# Interface replacements in a minibinder against a TonB C-terminal domain-containing protein

The target was a TonB C-terminal domain-containing protein from unclassified Bacteroidota.

Target sequence: MSMKKLFLIFLLLSSIPVNADKKPLIEDYDEVVATAKTAIQKSIEAPEGELYLFVQENKISGRFEFELTIHEKGLVATVFVKSNEGGSIQSQNKLKDFVKNIKFDFKMPKGKSYKFSYLFNFS

Starting binder sequence: NDDDYDDDEDVFSAESQVEIFFDYLDNGDYLDAYIFASGPAFQRRVRNPRARRLYRYLRRRFA

Predicted structure:
């Protein structure tokens, strides 16, 4: 392969529209919490939200307050049930599992814990 | 997994893993604490003596 062809291959590869920084870094507590809550709220919205569809498919009902902890890479580390009004244990466990597997479109500094509560109202 | 120090996987740092483990314990979720700490990332990376002692206690209970 000639040097000119090898150089052109590098140029073509470097022109691929790949976002090297997939997730923005957010450090501010209030910004992390607001962004996370907005993402959760969007997922609940009918008719396309992933959580909306999950709730409908699994017939989840009840009013649940969960405490989420988020750590680096935009991942949910823990989900704790603060309250459950009118929900079955099965509804609670399915919702908890869904929330535990949320991946947010931002990341945070390593070694920092971002904890907040969210009220899931599926009455 | 062979290299838990690589940041391209969904793996929390050792310091975060200790915090998560104690978070489960503080909430009284002892089975979840045991399951979390039984993972290869925790077992390889976490050297905190108190965390490892509590993990061994939980292992006797749940294993």
């Amino acid at each position: 392969m000639s040097m000119k062809k090898l150089f052109l291959i590098f140029l073509l590869l470097s022109s691929i529209p790949v976002n090297a920084d997939k997730k923005p870094l957010i450090e501010d507590y209030d910004e992390v919490v607001a962004t996370a809550k907005t993402a959760i709220q969007k997922s609940i919205e009918a008719p396309e939200g992933e959580l909306y569809l999950f709730v409908q498919e699994n017939k989840i009902s009840g009013r649940f307050e969960f405490e989420l902890t988020i750590h680096e890479k935009g991942l949910v580390a823990t989900v704790f049930v603060k309250s459950n009004e009118g929900g079955s244990i099965q509804s609670q466990n399915k919702l908890k599992d869904f929330v535990k597997n949320i991946k947010f479109d931002f990341k945070m500094p390593k070694g920092k814990s971002y904890k907040f509560s969210y009220l899931f109202n599926f009455s | 997994n062979d290299d838990d120090y690589d940041d391209d996987e969904d793996v929390f740092s050792a310091e975060s893993q200790v915090e998560i483990f104690f978070d489960y314990l503080d909430n009284g979720d002892y089975l979840d604490a045991y399951i979390f700490a039984s993972g290869p990332a925790f077992q390889r990376r976490v050297r905190n003596p108190r965390a490892r002692r509590l993990y061994r206690y939980l292992r006797r209970r749940f294993a």

All structures and changes in binding described here were predicted, not measured.

## Helix 1 against the target strands

The first mutant, p.Ile20Tyr, altered a helix 1 residue that lay against target His71 and Ala77. The replacement likely disfavored complex formation strongly. No reliable binding pose emerged, suggesting that the aromatic ring was too bulky for this site.

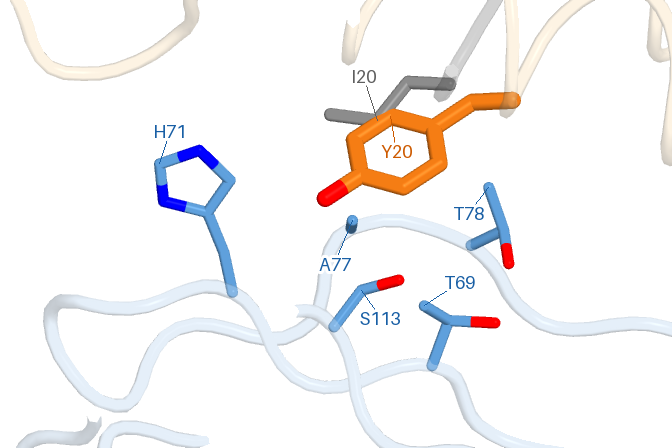
The p.Ile20Tyr site near target His71 and Ala77, with the old side chain gray, the new one orange and target residues blue. Each close-up shows one of several predicted models, with close polar atoms joined by dashes; only those that persist from model to model count as bonds in the text.

Binder Asn27, further along helix 1, rested on target Phe80. With p.Asn27Met, the binder likely ranked far below the best design so far, still the starting sequence. Its placement was uncertain. Methionine could in principle pack against a ring, so the position may have needed a polar group or a different shape.

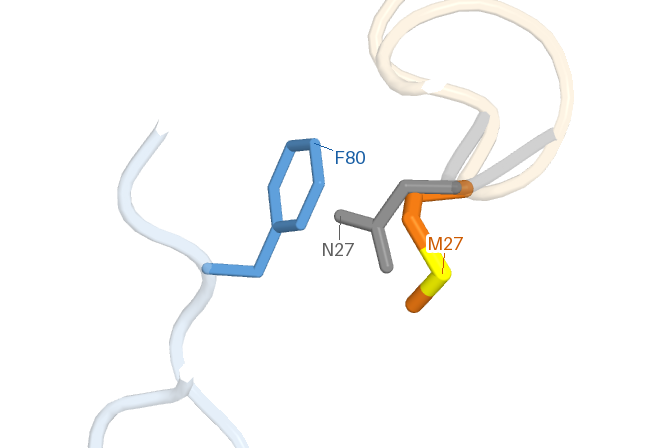
The p.Asn27Met mutant laid onto the earlier pose, beside target Phe80.

The mutant p.Ser13Tyr/p.Asp23Thr/p.Asp29Glu changed two loop residues and one in helix 1. Binder Ser13 had hydrogen-bonded to target Glu72, and binder Asp29 had touched target Phe80. Binder Asp23 had hydrogen-bonded to target Thr69 and Thr78, packed against Thr78 and Phe80, and formed a salt bridge with Lys115. The mutant was greatly impaired in predicted binding and could not be placed reliably. Loss of that salt bridge was one possible cause.

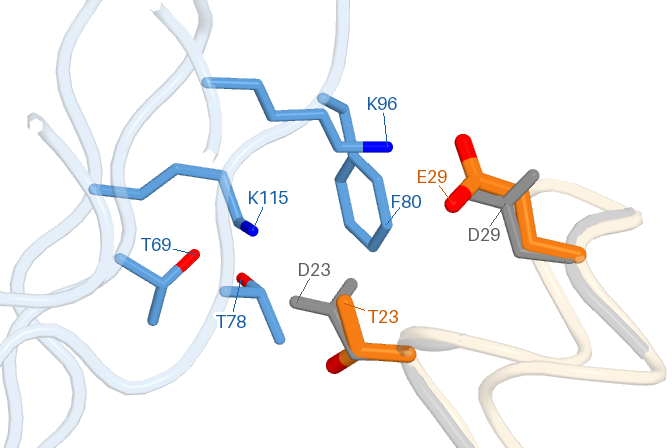
The p.Asp23Thr/p.Asp29Glu replacements laid onto the earlier pose, near target Thr69, Thr78, Phe80 and Lys115.

In p.Ile20Leu, the side chain facing target His71 and Ala77 became its isomer. Relative to the best design so far, this mutant was predicted to bind far worse, and no dependable complex was modelled. Because leucine matches isoleucine in size and hydrophobicity, both mutants at this position pointed to a requirement for isoleucine's shape.

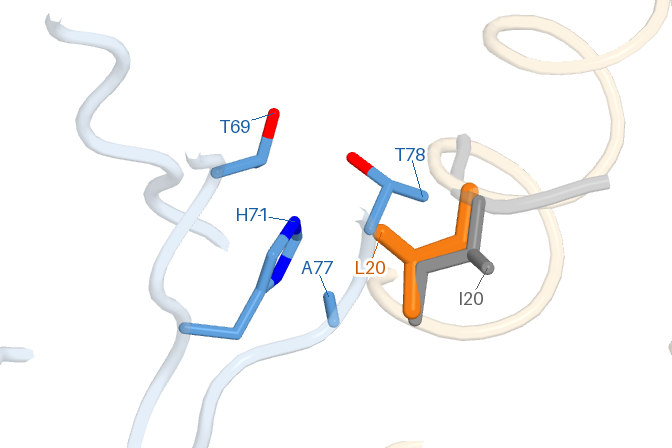
The p.Ile20Leu site with target Thr69, His71, Ala77 and Thr78.

## The N-terminal loop and the polar contacts of helix 1

Binder Asp7, in the N-terminal loop, lay against target Lys73. Predicted binding after p.Asp7Phe was weaker, and the pose was unresolved. An acidic side chain may have suited the nearby lysine better than an uncharged ring.

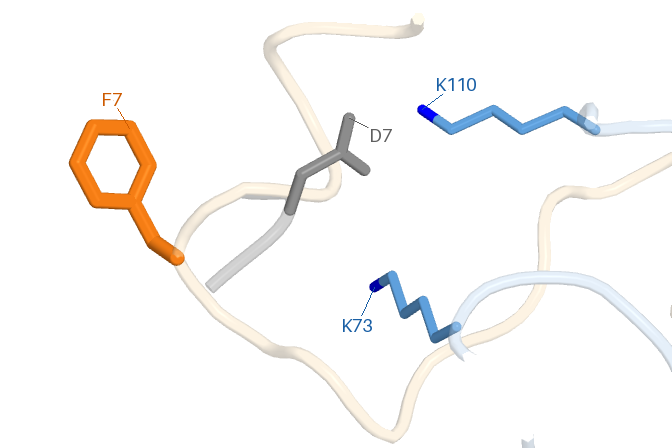
The p.Asp7Phe mutant laid onto the earlier pose, near target Lys73 and Lys110.

The replacement p.Asp23Ile changed only the binder residue that engaged target Thr69, Thr78, Phe80 and Lys115. It likely disfavored complex formation by a wide margin. No trustworthy pose was found, plausibly because a hydrocarbon side chain can neither accept hydrogen bonds nor pair with lysine.

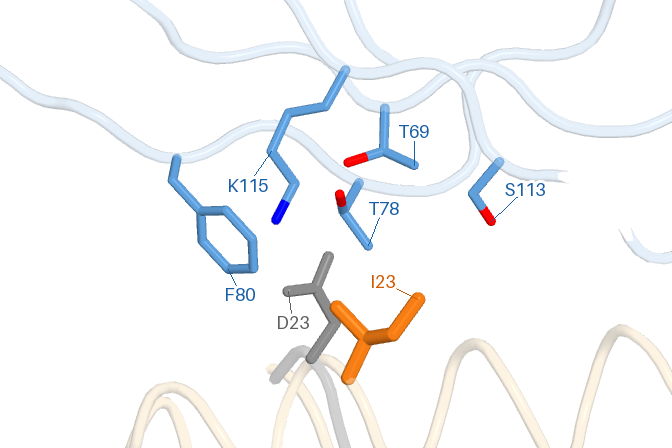
The p.Asp23Ile site with target Thr69, Thr78, Phe80 and Lys115.

Binder Phe12, also in the N-terminal loop, packed against target His71, Glu72, Leu75 and Ala77. With p.Phe12Ile, the binder likely ranked far below the best design so far. Its position on the target was uncertain, and the smaller, branched side chain presumably could not cover the same surface.

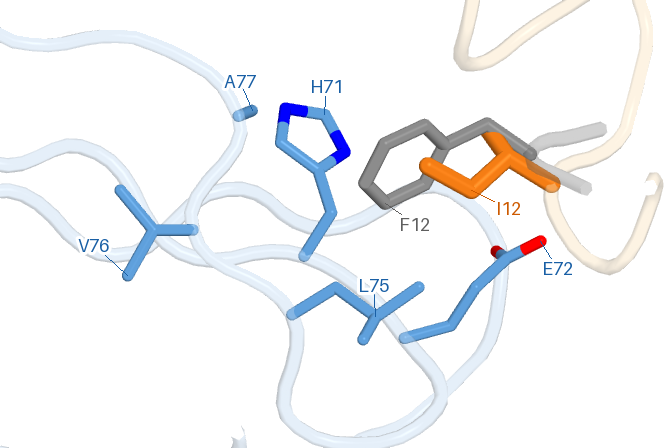
The p.Phe12Ile site with target His71, Glu72, Leu75 and Ala77.

The mutant p.Val11Lys/p.Ser16Phe/p.Asp23Glu altered binder Val11, whose backbone hydrogen-bonded to target Lys73, and binder Ser16, which hydrogen-bonded to target His71 and Glu72. It also lengthened the acid paired with target Lys115. Carrying these replacements, the binder was severely impaired in predicted binding and lacked a credible pose. Crowding at position 16 could have contributed, but the three effects were inseparable.

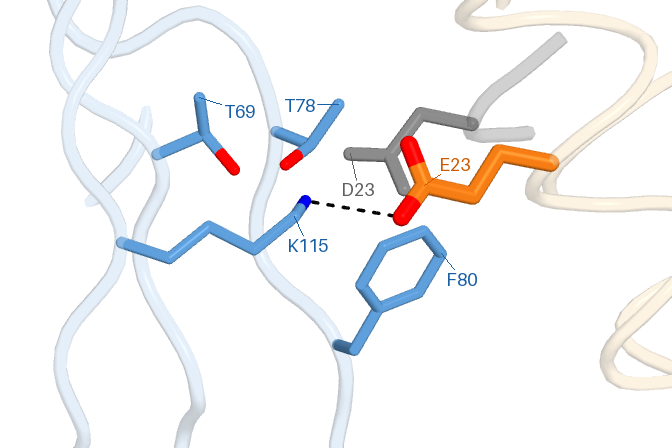
The p.Asp23Glu replacement with target Thr69, Thr78, Phe80 and Lys115.

In p.Glu19Arg/p.Asp23Asn/p.Asp29Glu, the replaced residues had contacted target His71, the group around Lys115, and Phe80, respectively. This mutant was expected to bind far worse than the best design so far and could not be positioned with confidence. Removing two negative charges and adding a positive one may have been unfavorable near the target's lysines.

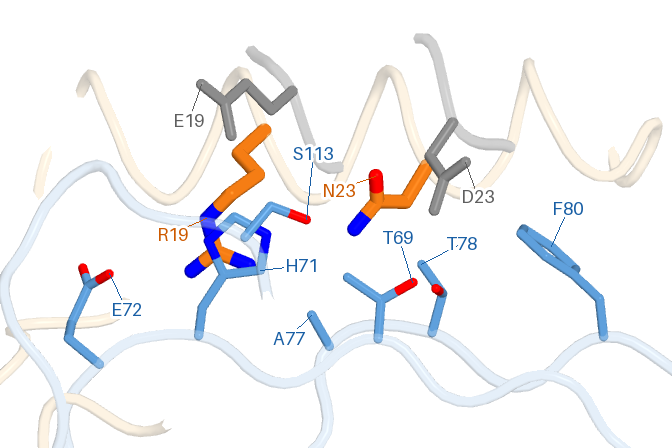
The p.Glu19Arg/p.Asp23Asn replacements laid onto the earlier pose, near target Thr69, His71, Thr78 and Phe80.

The replacement p.Phe12Pro exchanged the ring that lay across target His71, Glu72, Leu75 and Ala77. Predicted binding was much weaker, with no reliable pose. Like isoleucine, proline offered less packing surface, and it may also have distorted the loop.

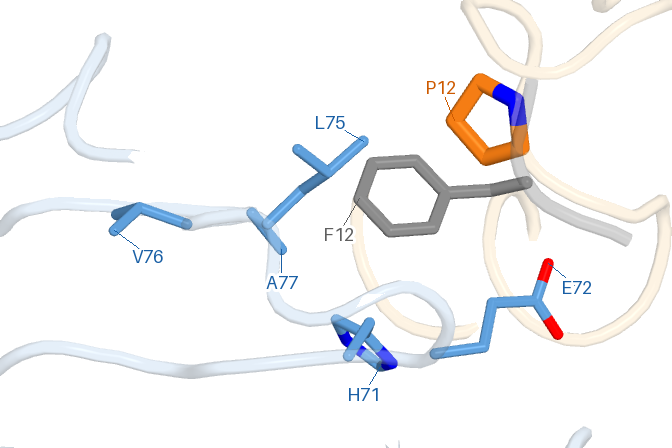
The p.Phe12Pro site with target His71, Glu72, Leu75 and Ala77.

The mutant p.Val11Glu placed an acid at the loop position whose backbone bonded to target Lys73. It likely left complex formation about unaffected and was not retained. The bond persisted, and the backbone of binder Asp8 also bonded to Lys73. A main-chain interaction would explain why the side chain mattered little.

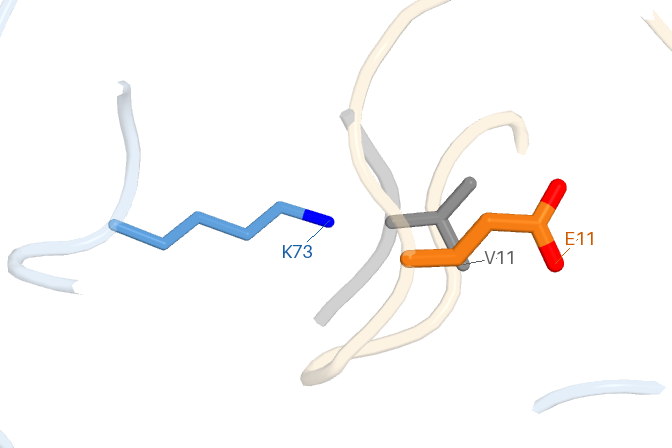
The p.Val11Glu site beside target Lys73.

## Contacts at either end of helix 1

In p.Asn27His, an imidazole replaced the amide resting on target Phe80. The binder likely ranked above the best design so far, and the replacement was carried forward. Binder His27 kept the Phe80 contact and added a hydrogen bond to target Glu67. A flat, polar ring could apparently serve both partners, as methionine could not.

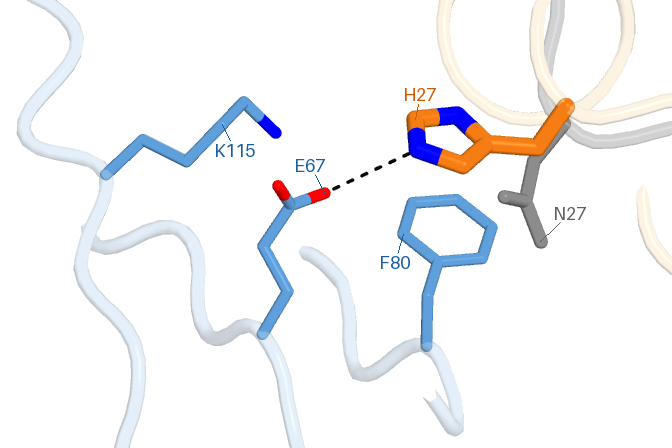
The p.Asn27His site with target Glu67, Phe80 and Lys115.

Binder Ser13, just before helix 1, bonded to target Glu72 through both backbone and side chain. Carrying p.Ser13Thr, the binder was improved in predicted binding and became the best design so far. Binder Thr13 preserved both bonds and touched target Lys110, while binder Asp29 lost contact with target Phe80. The added methyl group may have improved packing or steadied the loop without sacrificing the hydroxyl.

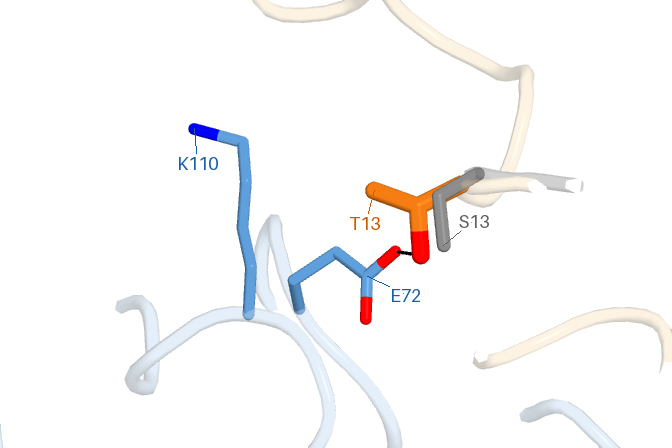
The p.Ser13Thr site with target Glu72 and Lys110.

The mutant p.Tyr5Leu/p.Val11Ala/p.Glu19Ala changed binder Tyr5, which had no persistent target contact, along with the residues meeting target Lys73 and His71. It was predicted to bind better than the best design so far, and all three replacements were kept. Binder Leu5 made no steady contact, Ala11 retained the backbone bond, and Ala19 only grazed target His71 and Ser113. Binder Ser16 gained a hydrogen bond to the backbone of target Gly111, a possible source of the improvement that could not be assigned to any one replacement.

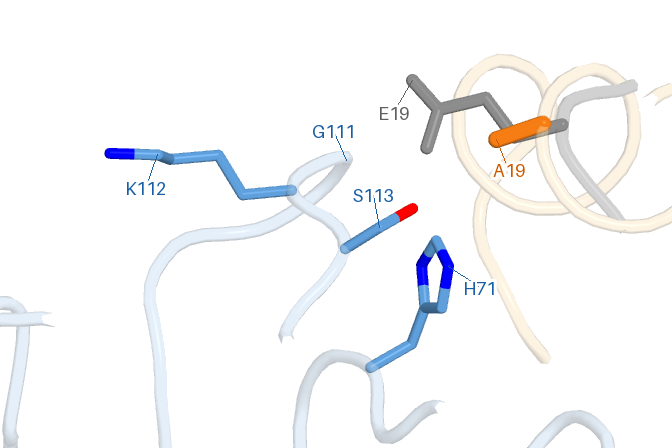
The p.Glu19Ala replacement with target His71, Gly111 and Ser113.

## The target-facing side of helix 1

Binder Tyr24 packed against target Thr78 and Phe80. Predicted binding after p.Tyr24Met was much weaker than for the best design so far. Methionine kept the Thr78 contact but not the one with Phe80, suggesting that a flexible chain could not substitute for the broad ring.

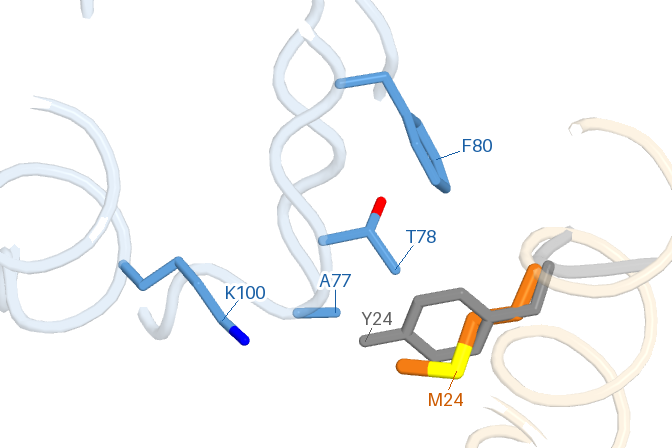
The p.Tyr24Met site with target Thr78 and Phe80.

The replacement p.Ser16Gly removed a side chain that hydrogen-bonded to target His71, Glu72 and the Gly111 backbone. It likely disfavored complex formation strongly. Glycine scarcely reached His71 or Glu72, and binder Glu15 lost contact with target Gly111, although binder Thr13 gained packing against target Glu72. The missing hydroxyl probably explained the loss, perhaps compounded by glycine's low helix propensity.

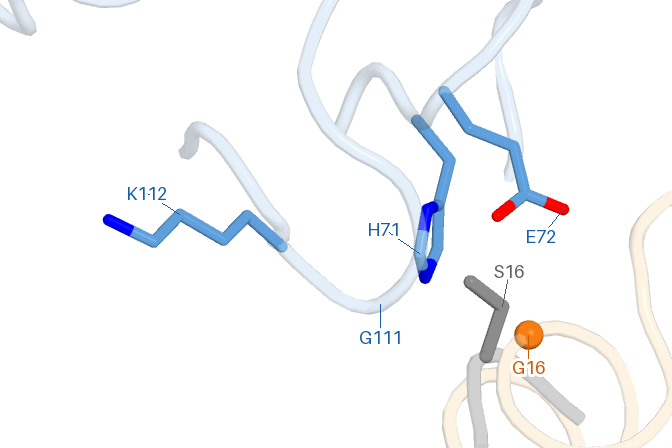
The p.Ser16Gly site with target His71, Glu72 and Gly111.

In p.Tyr24Ile, a branched side chain replaced the ring on target Thr78 and Phe80. The binder likely ranked below the best design so far. Isoleucine made only marginal contact with either residue, again suggesting that hydrophobicity without the ring's reach was insufficient.

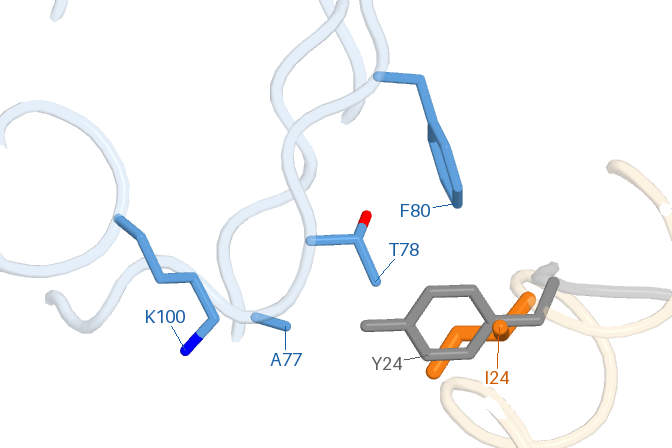
The p.Tyr24Ile site with target Thr78 and Phe80.

The mutant p.Thr13Ser/p.His27Asn/p.Phe36Tyr reverted the residues contacting target Glu72 and Lys110, and Glu67 and Phe80, respectively. It also changed binder Phe36, in helix 2, which had no steady target contact. The binder was greatly impaired in predicted binding. Binder Asn27 kept Phe80 but lost the bond to target Glu67, one plausible cause, and Tyr36 remained out of steady contact. Binder Ser13 kept all of threonine's contacts, so touching target Lys110 did not by itself explain threonine's earlier advantage.

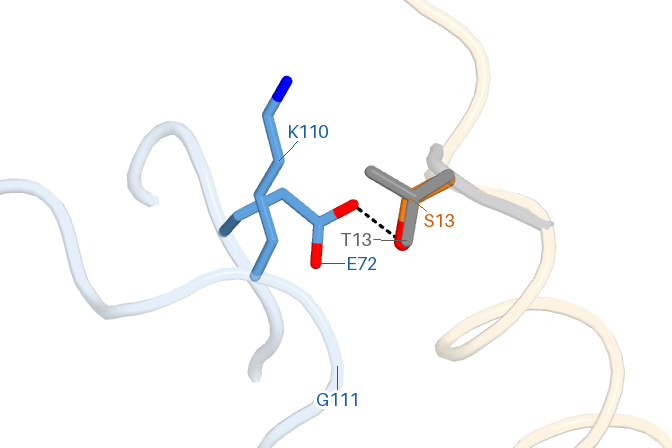
The p.Thr13Ser replacement with target Glu72, Lys110 and Gly111.

In p.Ile20Met/p.Tyr24Leu/p.His27Trp, the replaced helix 1 residues had contacted target Ala77, Thr78 and Phe80, and Glu67 and Phe80, respectively. Relative to the best design so far, this mutant was predicted to bind far worse. No dependable pose emerged and no single cause was isolated, although the result agreed with the earlier sensitivity of positions 20 and 24.

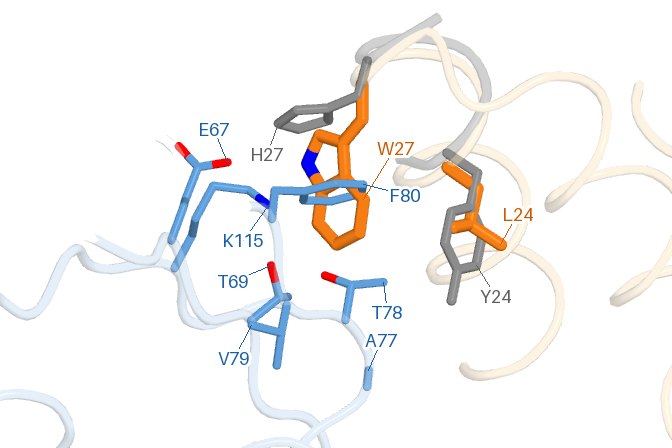
The p.Tyr24Leu/p.His27Trp replacements laid onto the earlier pose, near target Glu67, Thr78 and Phe80.

## The resulting interface

The best design overall was p.Tyr5Leu/p.Val11Ala/p.Ser13Thr/p.Glu19Ala/p.Asn27His. It was predicted to bind far better than the starting design, with a confidently modelled interface.

Final binder sequence: NDDDLDDDEDAFTAESQVAIFFDYLDHGDYLDAYIFASGPAFQRRVRNPRARRLYRYLRRRFA

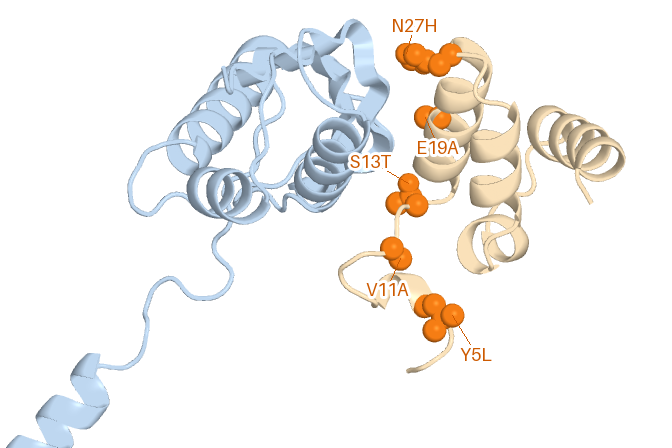
The final complex, with the target pale blue, the binder pale orange and side chains differing from the start as orange spheres.

The predictions favored an interface carried by helix 1 and the preceding loop. Packing relied on binder Phe12 over target His71, Glu72, Leu75 and Ala77, binder Ile20 against target Ala77, and binder Tyr24 on target Thr78 and Phe80. The favored polar groups were small hydroxyl side chains at binder Thr13 and Ser16 for target Glu72 and its neighbors, the carboxylate of binder Asp23 for target Thr69, Thr78 and Lys115, and the ring of binder His27 for target Glu67 and Phe80.

Binder position 11 acted through its backbone and tolerated different side chains, and position 19 accepted alanine in combination. The predictions argued against nonaromatic residues at binder positions 12 and 24, even a conservative change at 20, glycine at 16, and hydrophobic replacements for the polar residues at 7, 23 and 27.